An arginine on a helix, with a lysine one turn away and a leucine next door, lends a positive charge to one patch of our target, a helix-turn-helix type 11 domain-containing protein from Flavobacteriaceae. The binder is a nanobody of 122 residues. Every structure and every verdict on binding below comes from computation, with no experiment behind it.

Target sequence: MDIRVINKIHERILKESTGTPKELAYALNVSERTVYNYIKFMRLELKAPIIYNRIKDTYEYETICNINFIHIESF

Starting nanobody: QVQLVESGGGLVQPGGSLRLSCAASGFTSDYYPMGWYRQAPGKQRELVARFFSESITKYADSVKGRFTISGDNAKNTVYLQMNSLKPEDTAVYYCNARDVESGPPPREYDYWGQGTQVTVSS

The predicted pose of the binder on its target:
């Protein structure tokens, strides 16, 4: 997992402006499968409270989430 | 088949304490954050607390400082420690698990337990 990509996803989720998984993949210049893999990693390994809002077509945090990139390096 | 089994409800005097437990089984997903909702007679069901990790939890304002949600490392069981109980806390308490699908399209499904009654009265 690339920490820089995780940070880009995190910032877009904070703004509630990721778009659909396909749109996010385009914005990040990765495949849609890669987006799903990053979301899965953030949920399972980083315990991020990510949900998908189908009305707004965006990923968002269900509660306040701070990702400390110093701690990510221990994975 | 997905099951959520609550326990720990009962009758308690104001200022008392109760500890609710909810055990999940039958999930094939690895990510199903759990929590507690409650519903008093004549009111809508409301969030009480959700557990995402030991460092990420969410509480309703009305219970902050009095209730604590916790879970085990396997995340198949969550607990709600309820202290300083008030008559206003009287409700049926429902365990919830939100199963989050990442696939196209991303979806979420809520699963509910049968509920456990909490009654706070003298």
């Amino acid at each position: 997992m690339d920490i820089r990509v995780i940070n880009k996803i995190h910032e877009r989720i904070l703004k509630e402006s990721t778009g659909t998984p396909k749109e996010l993949a385009y914005a990040l210049n990765v495949s849609e499968r890669t987006v799903y893999n990053y979301i899965k990693f953030m949920r399972l390994e980083l315990k991020a409270p990510i949900i998908y809002n189908r009305i707004k077509d965006t990923y968002e945090y269900e509660t306040i989430c701070n990702i400390n990139f110093i701690h990510i390096e221990s994975f | 088949q997905v099951q959520l089994v609550e326990s720990g409800g009962g009758l308690v005097q104001p200022g008392g304490s109760l500890r609710l437990s909810c055990a999940a089984s039958g999930f094939t997903s690895d990510y199903y954050p759990m929590g507690w909702y409650r519903q008093a007679p004549g009111k809508q069901r409301e969030l009480v607390a959700r557990f995402f990790s030991e460092s990420i939890t969410k509480y309703a304002d009305s219970v902050k400082g009095r209730f604590t949600i916790s879970g085990d490392n396997a995340k198949n069981t969550v607990y709600l420690q309820m202290n300083s109980l008030k008559p206003e806390d009287t409700a049926v308490y429902y365990c919830n698990a939100r199963d989050v699908e990442s696939g196209p399209p991303p979806r979420e499904y809520d699963y509910w337990g049968q509920g456990t009654q909490v009654t706070v009265s003298s």

Numbering runs sequentially along each chain, without an antibody scheme. That arginine is the target's R43, and its neighbors are K40 and L44. A script picks substitutions in the nanobody's binding loops (CDR1, CDR2 and CDR3) and applies them to the best design so far. The starting nanobody cannot be placed on the target with confidence, so its residues have no known partners.

## Candidate 1: P106E

What happens when P106, a rigid CDR3 proline, becomes a flexible, negatively charged glutamate?

Result: Computed binding is about level with the start, which remains the best design so far. E106 only grazes the target's R54. The charges are complementary, but so slight a contact seems to add little.

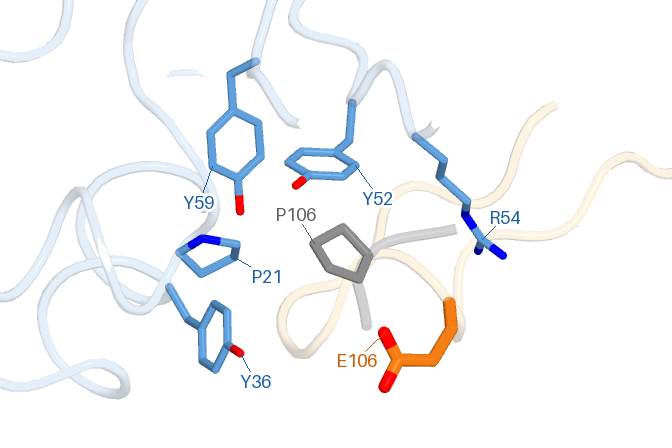
P106E near target residues P21, Y36, Y52, R54 and Y59, with the old side chain in gray, the new one in orange and the target's residues in blue. Dashes in these pictures mark polar contacts in a single prediction; only those that persist from model to model count as bonds in the text.

## Candidate 2: F52S, E101R, P106T

How does the nanobody fare with serine for the CDR2 aromatic F52, a charge reversal at E101 and threonine for P106?

Result: It scores below the start. Its placement stays uncertain, and the three effects cannot be separated.

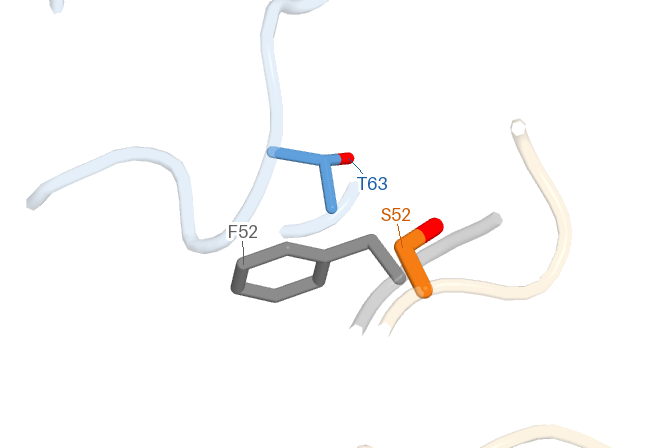
F52S near the target's T63, with the old binder laid onto the new pose.

## Candidate 3: P33Y

Tyrosine offers a broad ring and a hydroxyl that can hydrogen bond. What does it do in place of P33 in CDR1?

Result: This candidate is a poorer predicted binder than the start. No dependable binding mode emerges, so contacts cannot say why.

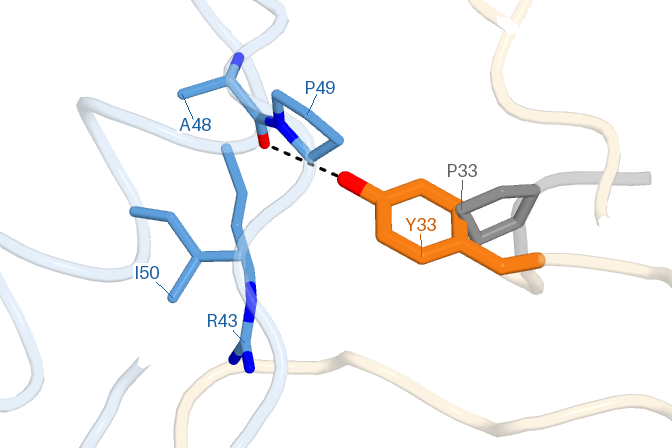
P33Y with target residues R43, A48, P49 and I50.

## Candidate 4: I56G

What if I56 in CDR2 loses its side chain altogether?

Result: Computed binding goes down, and the complex remains ill defined. Glycine removes hydrophobic surface and loosens the backbone, either of which might be responsible.

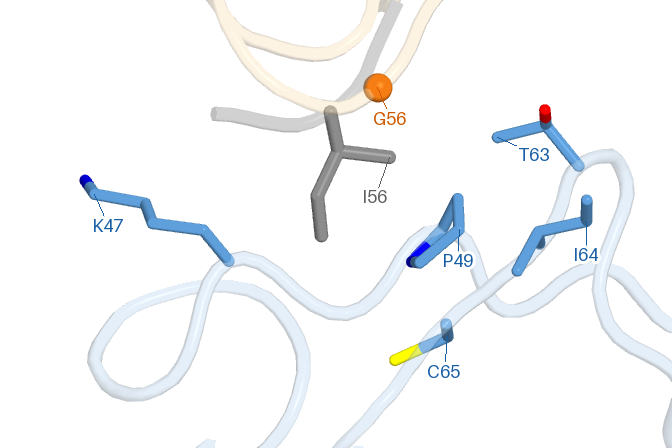
I56G with target residues K47, P49, T63, I64 and C65.

## Candidate 5: S53V

How does a branched, nonpolar valine compare with the small, polar S53 in CDR2?

Result: It underperforms the start in silico. There is still no trustworthy interface from which to read a cause.

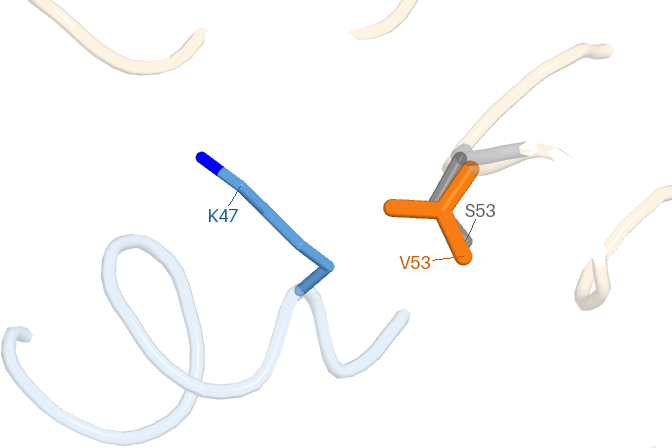
S53V near the target's K47.

## Candidate 6: Y31R, I56L, E108R

What comes of arginines at Y31 in CDR1 and E108 in CDR3, along with leucine at I56?

Result: The trio is expected to reduce affinity, and the nanobody's position is again unsettled. Added positive charge may suit a patch bearing arginine and lysine poorly, though no single substitution can be blamed.

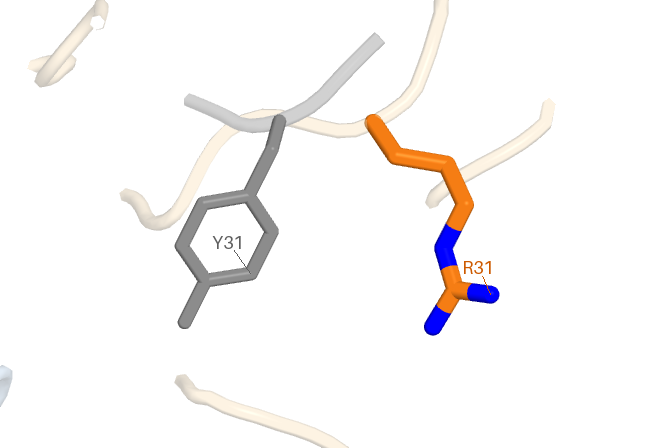
Y31R, with the old binder laid onto the new pose and no target residue close enough to draw.

## Candidate 7: F52V

What if F52 stays hydrophobic but shrinks to valine?

Result: The candidate scores below the start, with no reliable placement. Losing the ring's broad surface is a possible reason.

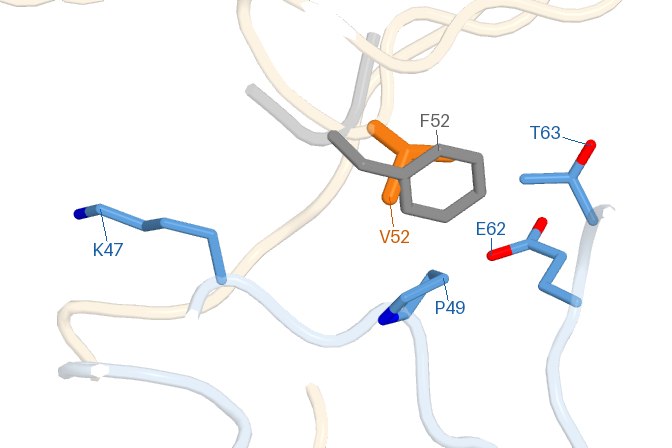
F52V with target residues K47, P49, E62 and T63.

## Candidate 8: G103P

How does CDR3 respond when the pliable G103 becomes proline, just ahead of a run of prolines?

Result: Computed binding falls, and the docking stays doubtful. Proline restricts the backbone and lacks an amide hydrogen, so the loop may lose a shape it needs.

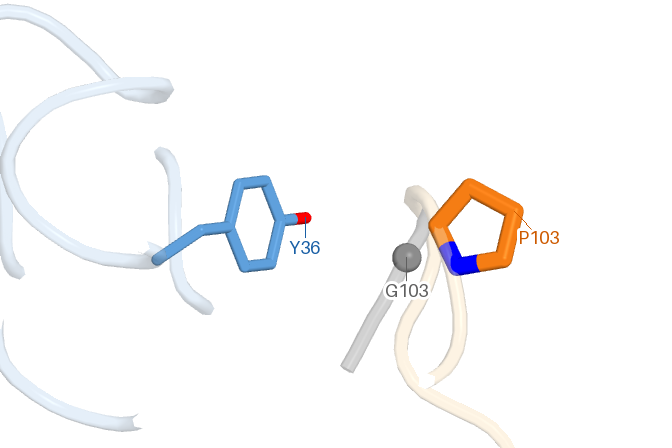
G103P near the target's Y36.

## Candidate 9: P104L

One residue along, what does trading P104 for a larger, greasy leucine do?

Result: This too is a poorer predicted binder, with no credible contacts to explain it. The start is still the best design so far.

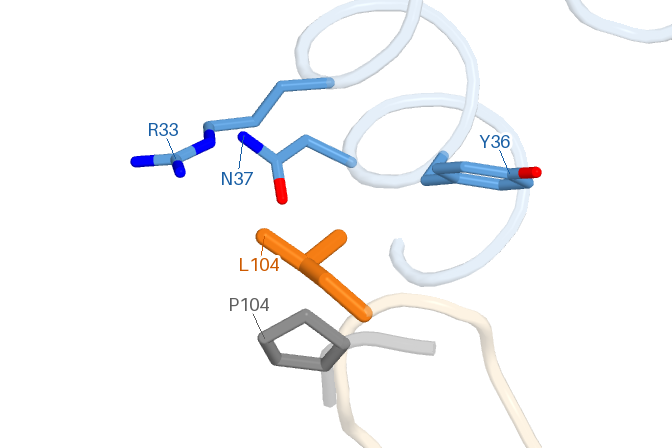
P104L with target residues R33, Y36 and N37, the old binder laid onto the new pose.

## Candidate 10: P33Y, T57N, P106E

What happens when P33Y and P106E are combined with asparagine in place of T57 in CDR2?

Result: Computed binding rises sharply, and all three substitutions are carried forward. The binder's Y33 lies against the target's R43, hydrogen bonds to it, and also bonds to the target backbone at A48 and I50. N57 just brushes the target's T63, and E106 lightly touches R54.

Tyrosine suits this spot, since its ring can rest on arginine while its hydroxyl meets polar groups. Yet P33Y alone scores below the start, P106E alone is neutral, and T57N is never tested alone. The gain belongs to the combination.

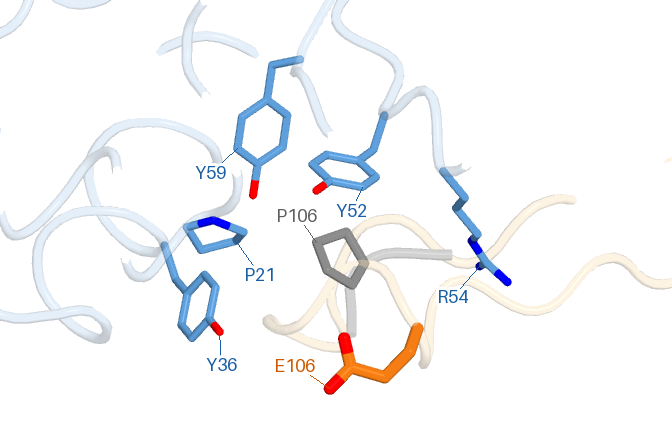
P106E with target residues P21, Y36, Y52, R54 and Y59.

## Candidate 11: V100W

The binder's V100 nestles against the target's R43 and hydrogen bonds to it through the backbone. What does a much larger tryptophan do here?

Result: It scores far below the best design so far. W100 spreads over target residues K40, R43 and L44, and the binder's Y31 now touches K40. However, Y33 loses its hydrogen bonds to R43 and the I50 backbone, and the salt bridge from the binder's E101 to K40 breaks. The bulky ring probably pushes its neighbors out of position.

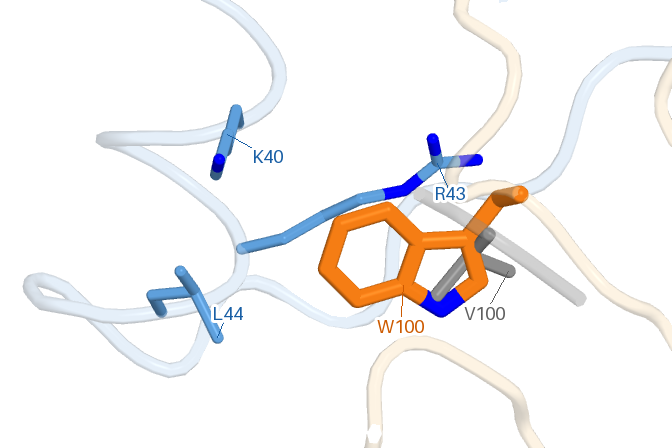
V100W with target residues K40, R43 and L44.

## Candidate 12: Y33W

The binder's Y33 rests on the target's R43 and hydrogen bonds to R43, A48 and I50. Can tryptophan play the same role?

Result: The substitution is expected to reduce affinity greatly. W33 presses against target residues R43, P49 and I50, but the hydrogen bonds are gone. In CDR2, I56 leaves P49, while K58 gains contact with T63 and a hydrogen bond to the E62 backbone. Tyrosine's shape and hydroxyl appear to matter more than aromatic surface alone.

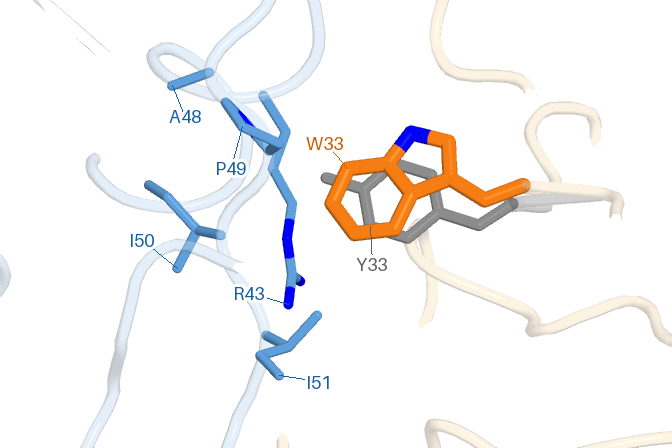
Y33W with target residues R43, A48, P49, I50 and I51.

## Candidate 13: E101S

The binder's E101 lies along the target's K40 and forms a salt bridge with it. What follows if it becomes a short, neutral serine?

Result: The candidate outperforms the best design so far in silico, and E101S is kept. S101 hardly reaches K40, so the contacts do not explain the gain. Perhaps the salt bridge repays less than it costs to strip water from both charges and hold them still.

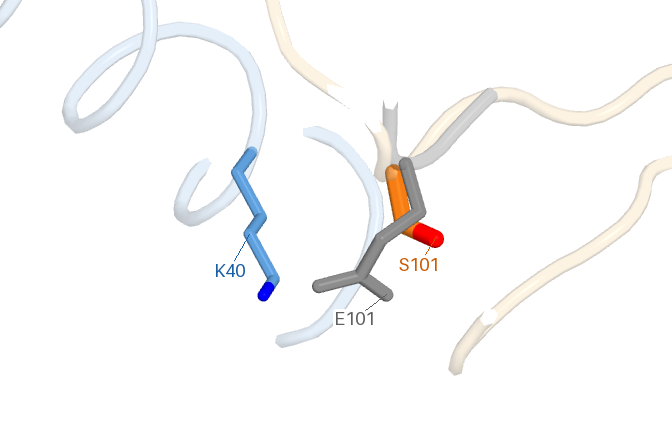
E101S beside the target's K40.

## Candidate 14: P104L

The binder's P104 now sits against the target's Y36. How does leucine fare in this setting?

Result: Computed binding drops steeply. L104 still touches Y36. The binder's G103 gains a backbone hydrogen bond to the target's Y59, while V100 loses its own to R43. The loop seems to shift, but it is unclear why the penalty is so large.

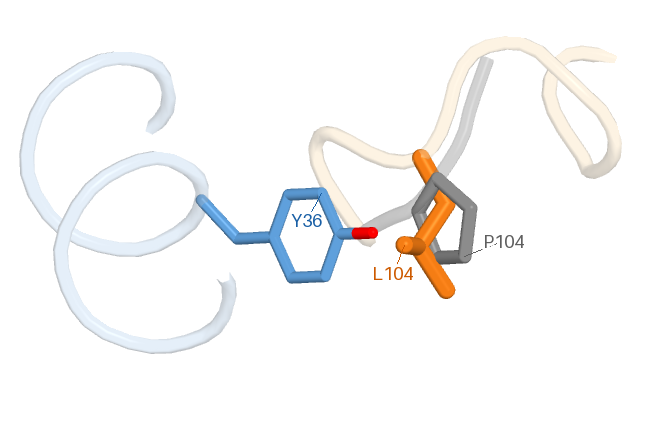
P104L beside the target's Y36.

## Candidate 15: P104D

What if the same proline, resting on the target's Y36, becomes a short, acidic aspartate?

Result: This is a better predicted binder, and it becomes the best design so far. D104 stays against Y36, and the binder's P105 gains contact with the target's Y59. As with leucine, the G103 hydrogen bond to Y59 appears and the V100 bond to R43 goes, so that exchange cannot explain the opposite outcomes. A compact, polar side chain may let the loop settle more closely.

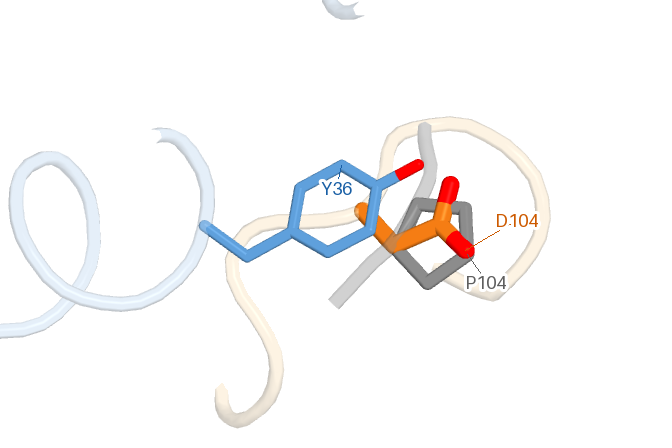
P104D beside the target's Y36.

## Candidate 16: Y31Q, F52Y, D104E

The binder's Y31 covers the target's R43 and L44 and hydrogen bonds to the R43 backbone. F52 contacts P49, E62 and T63, and D104 touches Y36. What do glutamine, tyrosine and glutamate do in their respective places?

Result: Together they score below the best design so far and are dropped. Q31 retains only L44, Y52 gains a hydrogen bond to E62 but leaves T63, and E104 stays on Y36. The binder's Y33 also loses its bond to the I50 backbone. A weaker hold around R43 is a plausible cause, though no substitution is isolated.

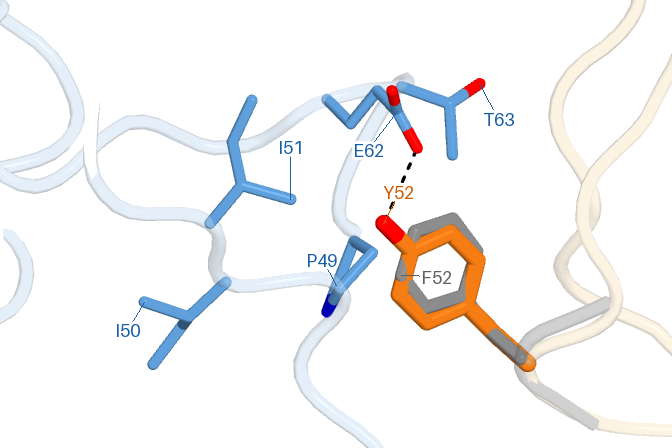
F52Y with target residues P49, I50, I51, E62 and T63.

## What the target asks of a binder

The overall best is candidate 15, carrying P33Y, T57N, E101S, P104D and P106E. It scores far above the start, and its interface is predicted with confidence.

Final sequence: QVQLVESGGGLVQPGGSLRLSCAASGFTSDYYYMGWYRQAPGKQRELVARFFSESINKYADSVKGRFTISGDNAKNTVYLQMNSLKPEDTAVYYCNARDVSSGDPEREYDYWGQGTQVTVSS

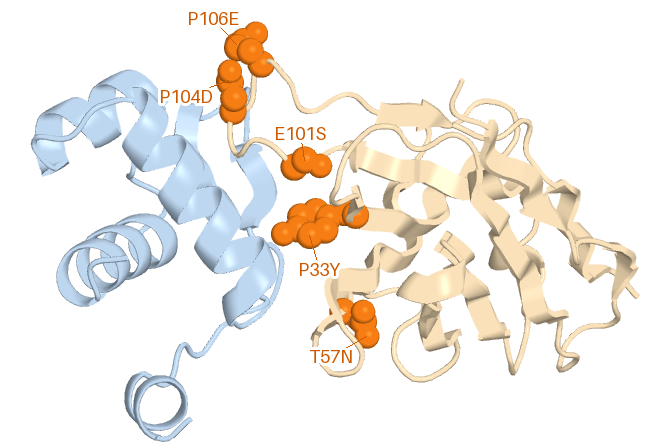
The final complex, with the target in pale blue, the binder in pale orange and side chains that differ from the start as orange spheres.

The predictions favor surrounding the target's R43. The binder places tyrosines at 31 and 33 for packing and hydrogen bonds, a compact valine at 100, and E108 for a salt bridge. Y33 also reaches the target backbone at A48 and I50.

In CDR2, the model pairs hydrophobic side chains with the target's P49: F52 also meets E62 and T63, and I56 also meets K47. The binder's R50 forms a salt bridge with E62, and K58 lies against E62 and T63, although neither is varied here.

In CDR3, the predictions favor serine at 101 and aspartate at 104, against the target's Y36. The backbone of G103 bonds to Y59. P105 fits against target residues P21, Y52 and Y59 and bonds through its backbone to R54, which also forms a salt bridge with the binder's E106.

The computed results argue against tryptophan at binder positions 33 and 100 and against leucine at 104. More tentatively, since the poses are uncertain, they also discourage shrinking F52 or I56, valine at 53, proline at 103 and extra arginines. Overall, they favor side chains sized to preserve the hydrogen bonds of Y33 over bulkier ones that simply touch more of the target.